The antibody Fv in this study covered a patch of a Rhizobium response regulator made up of the charged C-terminal helix, the loops and strand residues beside it, and the N-terminal tail. All structures were computed, and each effect described here came from a model's assessment of the interface, not from an experiment.

Target: MSGTFEARAGGETKVLVVEDEFFIADELRRKLTAAGLLVLGPVSSNEGALDLLEQQRPAIAVLDIHIGGTRVNPVAAKLRQLNVPFVLATASPPHEIASDPVLAGAVILEKPTDLDRLIEIVRRVIK

Starting design: VH: QVQLVQSGAEVKKPGASVKVSCKASGYTSTNAPMNWVRQAPGQGLEWMGWIRPDLGKINYAQKVQGRVTMTADTSTSTAYMDLRSLRSDDTAVYYCAREPIYMGPNVYRLMGVWGQGTTVTVSS VL: DIVMTQTPLSLSVTPGQPASISCKSSQSVQSSFGNNYLYWYLQKPGQPPQLLIYEASNRASGVPDRFSGSGSGTDFTLKISRVEAEDVGIYYCMQDFTEPDTFGQGTKVEIK

Structure prediction before any mutation:
């Protein structure tokens, strides 16, 4: 039956990471992988993230707001369309986020990101 | 506005199986767990597990592991709980429950909307 | 498994008077960042449970402000400031900090 879903024991939960700073991206990847999660990416651009989203649907995304001189808004908008939650790991001021209708209401983790806090949030969302 | 409507009462003999359905109506989202909770007569609530069709994930409570299968049909917005090898102590009201609405980047998962319950009686 | 213990198990209240229900967990249900994964449900006679309080102290949508939750870690309290006839039923606390999700044994609230 189309749309019928059987449990897939042992399947890994996918987390999209959008971050253009290599060291930060690699640290996120290592921490999330150590927590038993499958990282999509990390990707450093809106285009790269959107390409991944055409192929796979993550359970949650971790986004930096500013990537490569642009804002992550196209990816955030797509994630909202897909009903995929996201967390903002960012140095951006809270008022810039609250005034942006695409980003408003998202969980914000200030940089430098507390990775244990991030893992807790991710695990709650994917329960 | 979201409602969960469950299938009707079942009377079964020990050793049989039962499959309870839970159809979501109104605004529906597959990005939150559909939980199953049961309540034996005069007793408290017991969590049985959850399914997330969007993630391909499922988690069964250990007490029912091996006897339960949870599935979902996204085309009809219906979740199913199939409990096999029934015993008299499986007599209970079975509930489905999930998050009341989709809100985008929501990091909390709530059992805010419950089905009306399905009574399953297992007797010889 | 985290055991949730409610007291009292039964409560008879004069209409308009306050009621208080305690829930104690065998282990902390508080994250290292302060979030308490503790919930309160009301099951009215003949109805499924309904969510009243999430994360220890937040009222669910549509829940009257006479219901309030408090506590942290292992000790939690639900208060009803003025009990009304519609508040009759069995109150359950629940945790989802550690799977399996577990409920307290319930507190039956009746009107005298």
């Amino acid at each position: 039956m189309s749309g019928t879903f059987e449990a897939r024991a042992g399947g890994e939960t996918k987390v999209l990471v959008v971050e253009d700073e290599f060291f930060i991206a690699d640290e996120l990847r290592r921490k999330l992988t150590a927590a038993g999660l499958l990282v999509l990416g990390p990707v450093s651009s809106n285009e790269g993230a959107l390409d991944l989203l055409e192929q796979q649907r993550p359970a949650i995304a971790v986004l930096d707001i500013h990537i490569g001189g642009t804002r992550v808004n196209p990816v955030a908008a797509k994630l909202r369309q897909l009903n995929v939650p996201f967390v903002l790991a960012t140095a951006s001021p809270p008022h810039e986020i609250a005034s942006d209708p695409v980003l408003a209401g998202a969980v914000i983790l200030e940089k430098p990101t507390d990775l244990d806090r991030l893992i807790e949030i991710v695990r709650r969302v994917i329960k | 506005q979201v409602q969960l409507v469950q299938s009707g009462a079942e009377v079964k003999k020990p050793g049989a199986s039962v499959k309870v359905s839970c159809k979501a109506s109104g605004y529906t989202s597959t990005n939150a767990p559909m939980n199953w909770v049961r309540q034996a007569p005069g007793q408290g609530l017991e969590w049985m597990g959850w399914i997330r069709p969007d993630l391909g994930k499922i988690n069964y409570a250990q007490k029912v592991q091996g006897r339960v299968t949870m599935t979902a049909d996204t085309s009809t917005s219906t979740a199913y709980m199939d409990l096999r090898s029934l015993r008299s102590d499986d007599t209970a009201v079975y509930y489905c429950a999930r998050e009341p609405i989709y809100m985008g980047p929501n990091v909390y998962r709530l059992m805010g909307v419950w089905g009306q319950g399905t009574t399953v009686t297992v007797s010889s | 498994d985290i055991v949730m213990t409610q007291t009292p198990l039964s409560l008879s209240v004069t209409p308009g008077q306050p009621a208080s229900i305690s829930c104690k967990s065998s282990q902390s249900v508080q994250s290292s960042f302060g979030n308490n994964y503790l919930y309160w449900y009301l099951q009215k006679p003949g109805q499924p449970p309904q969510l009243l309080i999430y994360e220890a102290s937040n009222r669910a949508s549509g829940v009257p402000d006479r219901f309030s939750g408090s506590g942290s870690g292992t000790d939690f309290t639900l208060k009803i400031s003025r009990v009304e006839a519609e508040d009759v039923g069995i109150y359950y606390c629940m945790q989802d900090f550690t799977e399996p999700d577990t409920f307290g044994q319930g507190t039956k609230v009746e009107i005298k």

Residues are numbered sequentially along each chain. At the start, the light chain faced target D114 through K127, while the heavy chain reached from the end of the helix to target N83 and the tail. Each mutant was built on and compared with the best design so far, called the reference.

## Light D101Y

Light D101Y, in CDR-L3, ranked worse than the starting design. The aspartate had formed a salt bridge with target K127, and with tyrosine there the model could not place the antibody confidently. Trading a negative charge for a bulky neutral ring probably deprived the lysine of a useful partner.

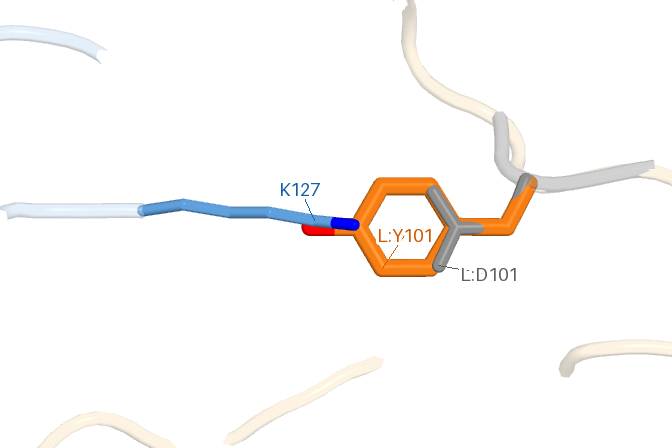
Light D101Y is overlaid on the earlier pose near target K127, with the old side chain gray, the new one orange and the target residue blue. These views use one predicted model apiece and draw its polar contacts as dashes; the text goes by what most predictions agree on, which may be fewer bonds.

## Light F33D

The CDR-L1 edit light F33D was predicted to be damaging. The phenylalanine had rested against target D114, D116, R117 and E120, whereas the mutant had no reliable pose. That patch is mostly acidic, so aspartate plausibly introduced repulsion as well as removing a broad packing surface.

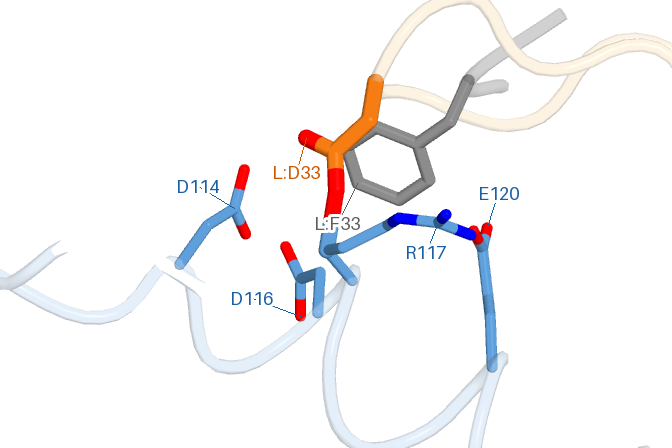
Light F33D is shown with target D114, D116, R117 and E120.

## Heavy K57R and M103V, light D101Y

Combining heavy K57R and M103V with light D101Y gave a worse ranking. In the reference, heavy K57 in CDR-H2 hydrogen-bonded to target T13, and heavy M103 in CDR-H3 had no consistent partner. The mutant's placement was uncertain. Light D101Y had already been damaging alone, so the result said little about either heavy edit.

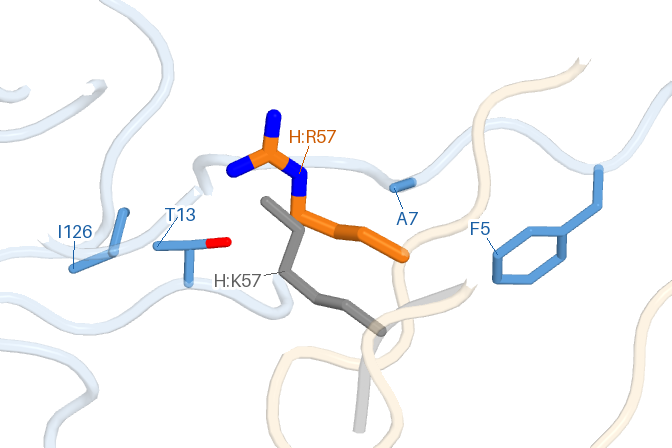
Heavy K57R is shown with target F5, A7, T13 and I126.

## Heavy Y27F

Heavy Y27F, which removed a hydroxyl from CDR-H1, ranked worse. The tyrosine had only grazed target N83, yet the mutant lacked a dependable pose. So faint a contact did not explain the result.

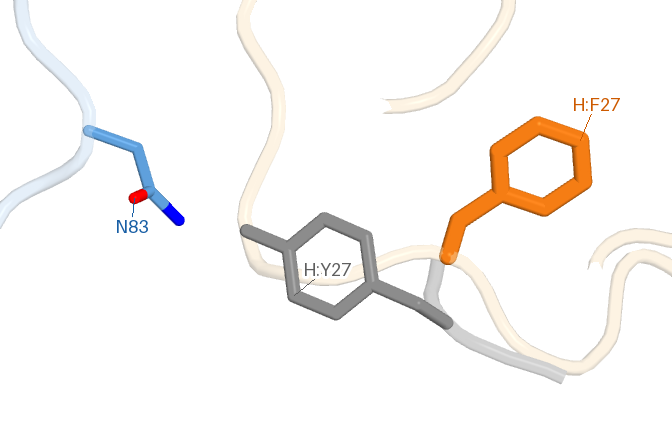
Heavy Y27F is overlaid on the earlier pose beside target N83.

## Heavy N31G and R52K, light D96Q

Together, heavy N31G, heavy R52K and light D96Q were predicted to be damaging. Heavy N31 and R52 had hydrogen-bonded to the target backbone at N83 and V125, respectively, and light D96 had formed salt bridges with target R124 and K127.

No clear pose emerged. Glycine has no side chain to bond with, lysine offers fewer donors than arginine, and glutamine carries no charge, so any of the edits could have contributed.

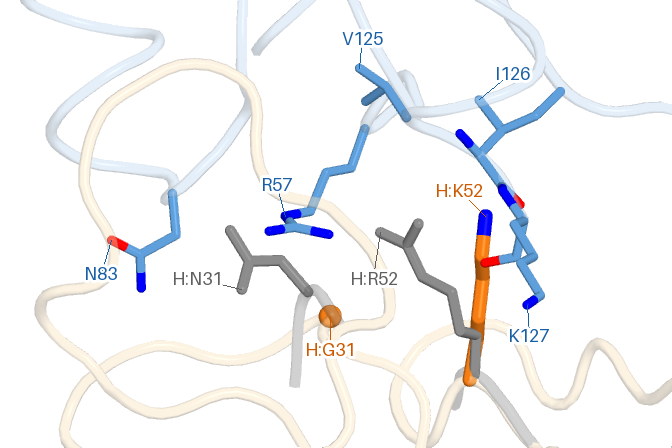
Heavy R52K and N31G are overlaid on the earlier pose with target R57, N83, V125, I126 and K127.

## Heavy D54S

With heavy D54S in CDR-H2, the design ranked worse. The aspartate had made only marginal contact with target R57, and the serine mutant could not be positioned with confidence. A loose attraction between opposite charges may have been lost, though the contacts did not establish this.

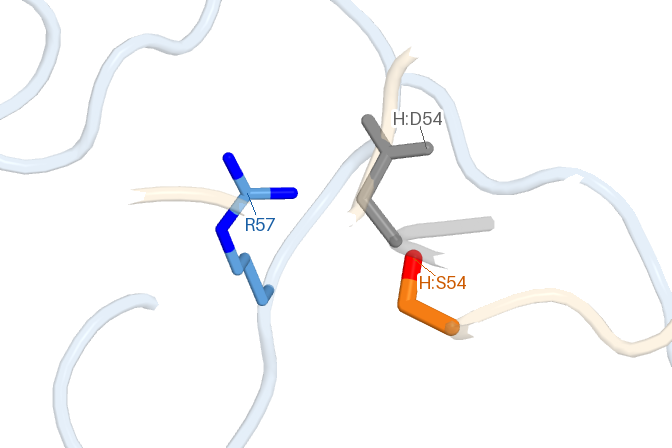
Heavy D54S is shown beside target R57.

## Heavy I58T, Y102L and P105G

The mutant carrying heavy I58T, Y102L and P105G ranked worse, leaving the starting design as the reference. Heavy I58 had leaned on target A7 and heavy P105 on target R80, while heavy Y102 had no stable contact. The new pose was unreliable. Reduced hydrophobic packing or a floppier CDR-H3 could have been responsible, but the edits were not tested separately.

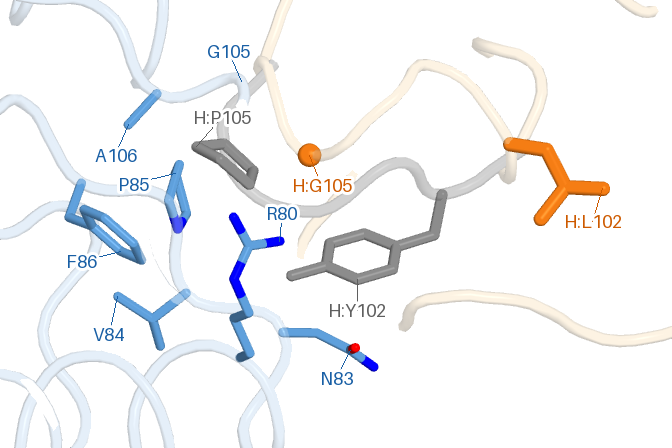
Heavy P105G and Y102L are overlaid on the earlier pose near target R80, N83, P85 and G105.

## Heavy P33N

Heavy P33N, in CDR-H1, was predicted to be highly advantageous, and this mutant became the reference. Proline and asparagine both merely brushed target K127, so the direct contact did not account for the gain.

The changes appeared nearby. Heavy K57 gained a hydrogen bond to the backbone of target I126, heavy M103 settled against target V125, and heavy V107 against target R124, although light D96 lost its backbone hydrogen bond to that arginine. Replacing the rigid proline may have let the neighbouring loops fit more closely around the end of the helix.

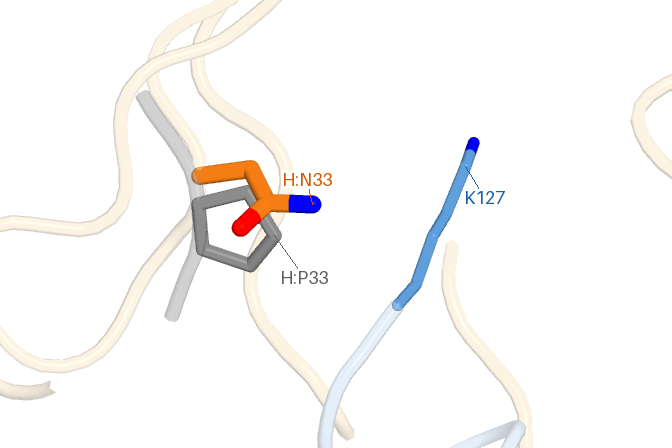
Heavy P33N is shown beside target K127.

## Heavy K57R, light E99D and P100S

Heavy K57R with light E99D and P100S ranked better, and all three edits joined heavy P33N in the reference. Heavy R57 kept the hydrogen bond to the backbone of target I126 and added packing against that residue, as suits a long side chain with a flat tip. Light position 99 still only skimmed target K127, and light position 100 remained without a steady partner.

Elsewhere, light E55 gained a salt bridge with target R124, light D96 recovered its backbone hydrogen bond, and the positive charge of heavy R109 no longer sat close to that of target K127. The arginine showed the clearest local change, but the credit belonged to the set.

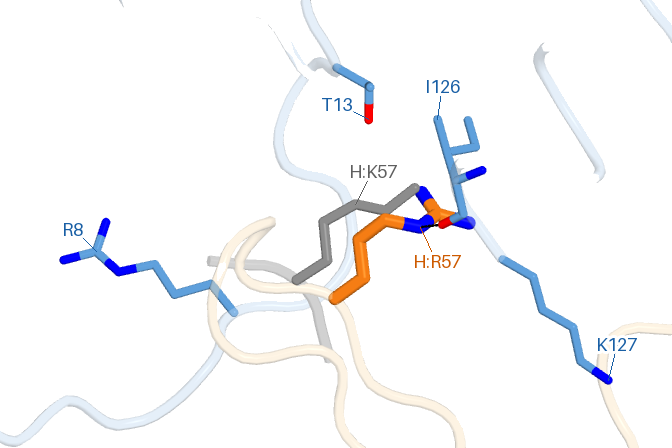
Heavy K57R is shown with target R8, T13, I126 and K127.

## Heavy N33P and R57K, light D99E

The reversions heavy N33P, heavy R57K and light D99E ranked far worse. Heavy K57 retained the bond to target I126 but not the packing, and heavy V107 came away from target R124. The other two edited positions stayed in faint contact with target K127. Only light P100S now distinguished this mutant from the start, so that edit could not sustain the gains by itself.

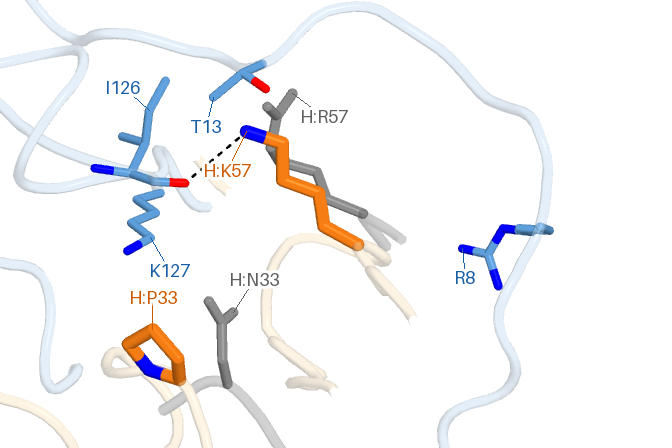
Heavy R57K and N33P are shown with target R8, T13, I126 and K127.

## Heavy S29N, G56D and G104Q

Heavy S29N, G56D and G104Q, one edit in each heavy CDR, were together predicted to be severely damaging. Heavy position 29 lost its backbone hydrogen bond to target N83. The glancing contacts of heavy position 56 slid from target F5, A7 and R8 to A9 and G10, and those of heavy position 104 narrowed to target V107.

The pose shifted and the hold on the tail loosened: heavy I58 left target A7, heavy T71 left target E6, and heavy A72 lost its backbone pairing with target F5. Larger side chains may have displaced the antibody, though no single edit could be blamed.

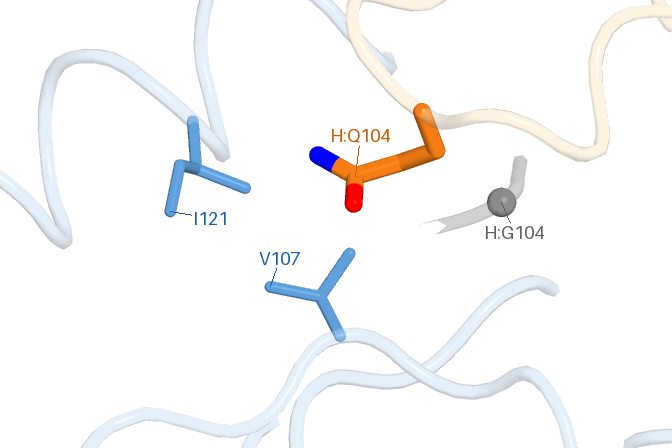
Heavy G104Q is shown near target V107 and I121, with the old binder overlaid on the new pose.

## Heavy G56N

On its own, heavy G56N was predicted to be tolerated, ranking about level with the reference, which stayed unchanged. The asparagine lightly touched target F5 through R8, plus G10. Heavy I58 gained packing with target A9, while target R124 lost both its packing with heavy I101 and its close approach to the like charge of heavy R109.

Position 56 thus appeared to have room for a side chain. The previous mutant more likely suffered from the aspartate's charge or from its other edits.

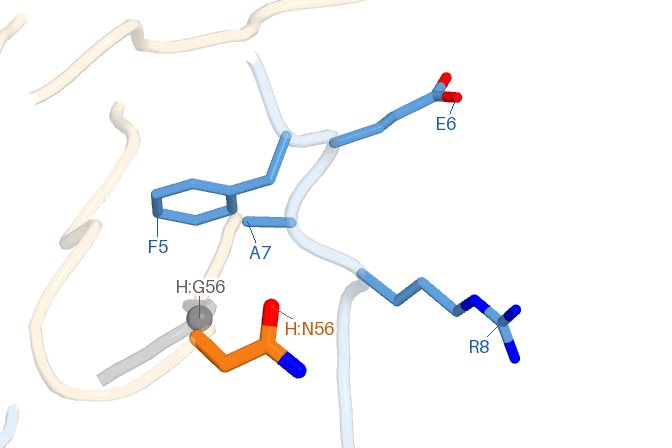
Heavy G56N is shown with target F5, E6, A7 and R8.

## Heavy P105G, light D96V and D101E

The ranking was far worse for heavy P105G combined with light D96V and D101E. In the reference, heavy P105 only grazed target G105 and V107, but light D96 paired with target R124 and K127, and light D101 with K127. The model found no convincing pose for the mutant. Valine cannot form salt bridges, and glutamate holds its charge farther out, so disruption of this network was a likely cause. A looser CDR-H3 could also have contributed.

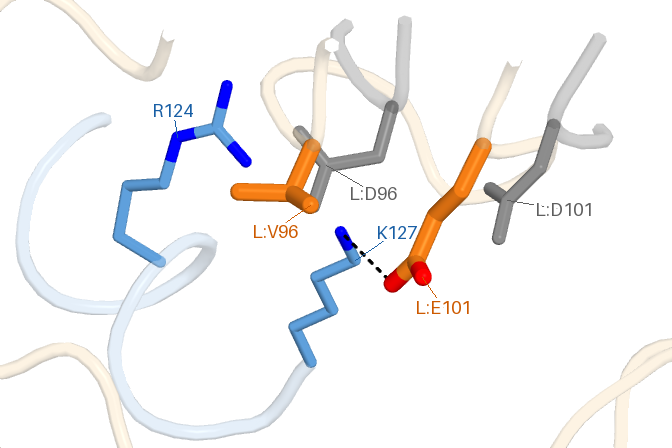
Light D96V and D101E are shown with target R124 and K127.

## Heavy R57W

Heavy R57W was predicted to be strongly damaging. Tryptophan lay against target T13, A59 and I126 but gave up the hydrogen bond to the I126 backbone. Heavy L55, I58 and T71 also lost their packing with target I126, A7 and E6, respectively.

New salt bridges, from heavy D54 to target R57 and heavy E99 to target K127, did not compensate, nor did contact between heavy V107 and target V125. The site seemed to prefer a flexible, positive hydrogen-bond donor to a rigid ring.

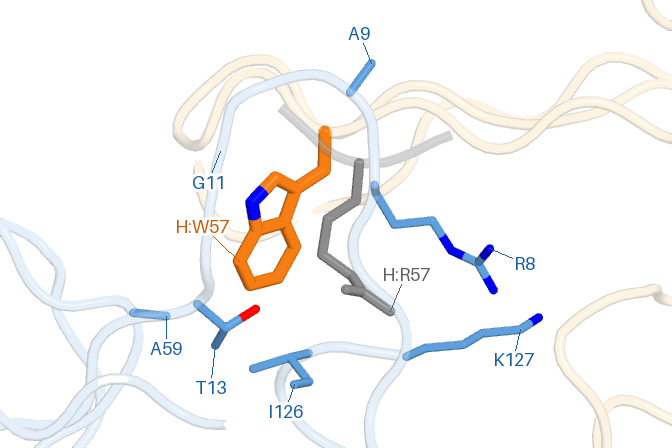
Heavy R57W is shown with target R8, T13, A59, I126 and K127.

## What the predictions favored

The best design carried heavy P33N and K57R with light E99D and P100S. It ranked far better than the start and had a confidently predicted interface.

Final design: VH: QVQLVQSGAEVKKPGASVKVSCKASGYTSTNANMNWVRQAPGQGLEWMGWIRPDLGRINYAQKVQGRVTMTADTSTSTAYMDLRSLRSDDTAVYYCAREPIYMGPNVYRLMGVWGQGTTVTVSS VL: DIVMTQTPLSLSVTPGQPASISCKSSQSVQSSFGNNYLYWYLQKPGQPPQLLIYEASNRASGVPDRFSGSGSGTDFTLKISRVEAEDVGIYYCMQDFTDSDTFGQGTKVEIK

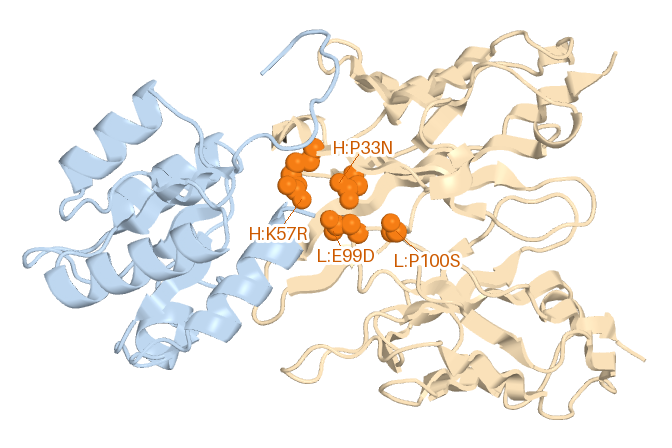
The final complex is shown with the target pale blue, the binder pale orange and the side chains that differ from the start as orange spheres.

The predictions favored acidic side chains around target R124 and K127, supplied by light E55, D96 and D101, with support from light Y37 and Y39. Farther along the helix, they favored an aromatic ring at light 33 and a hydrogen bond from light S31 to target E120.

On the heavy chain, the preferred design had arginines at 52 and 57 bonding to the target's C-terminal backbone, hydrophobic L55, I101 and M103 covering target V125 and I126, and asparagine in place of proline at 33. Heavy S29 and N31 held target N83, while heavy I58 and framework residues T71 through T74 secured the N-terminal tail.

The predictions argued against an acid at light 33, tyrosine at light 101, tryptophan at heavy 57, and combinations that neutralized light D96 or dislodged the tail. They also favored keeping heavy Y27 and D54, where even modest edits to barely engaged residues ranked worse.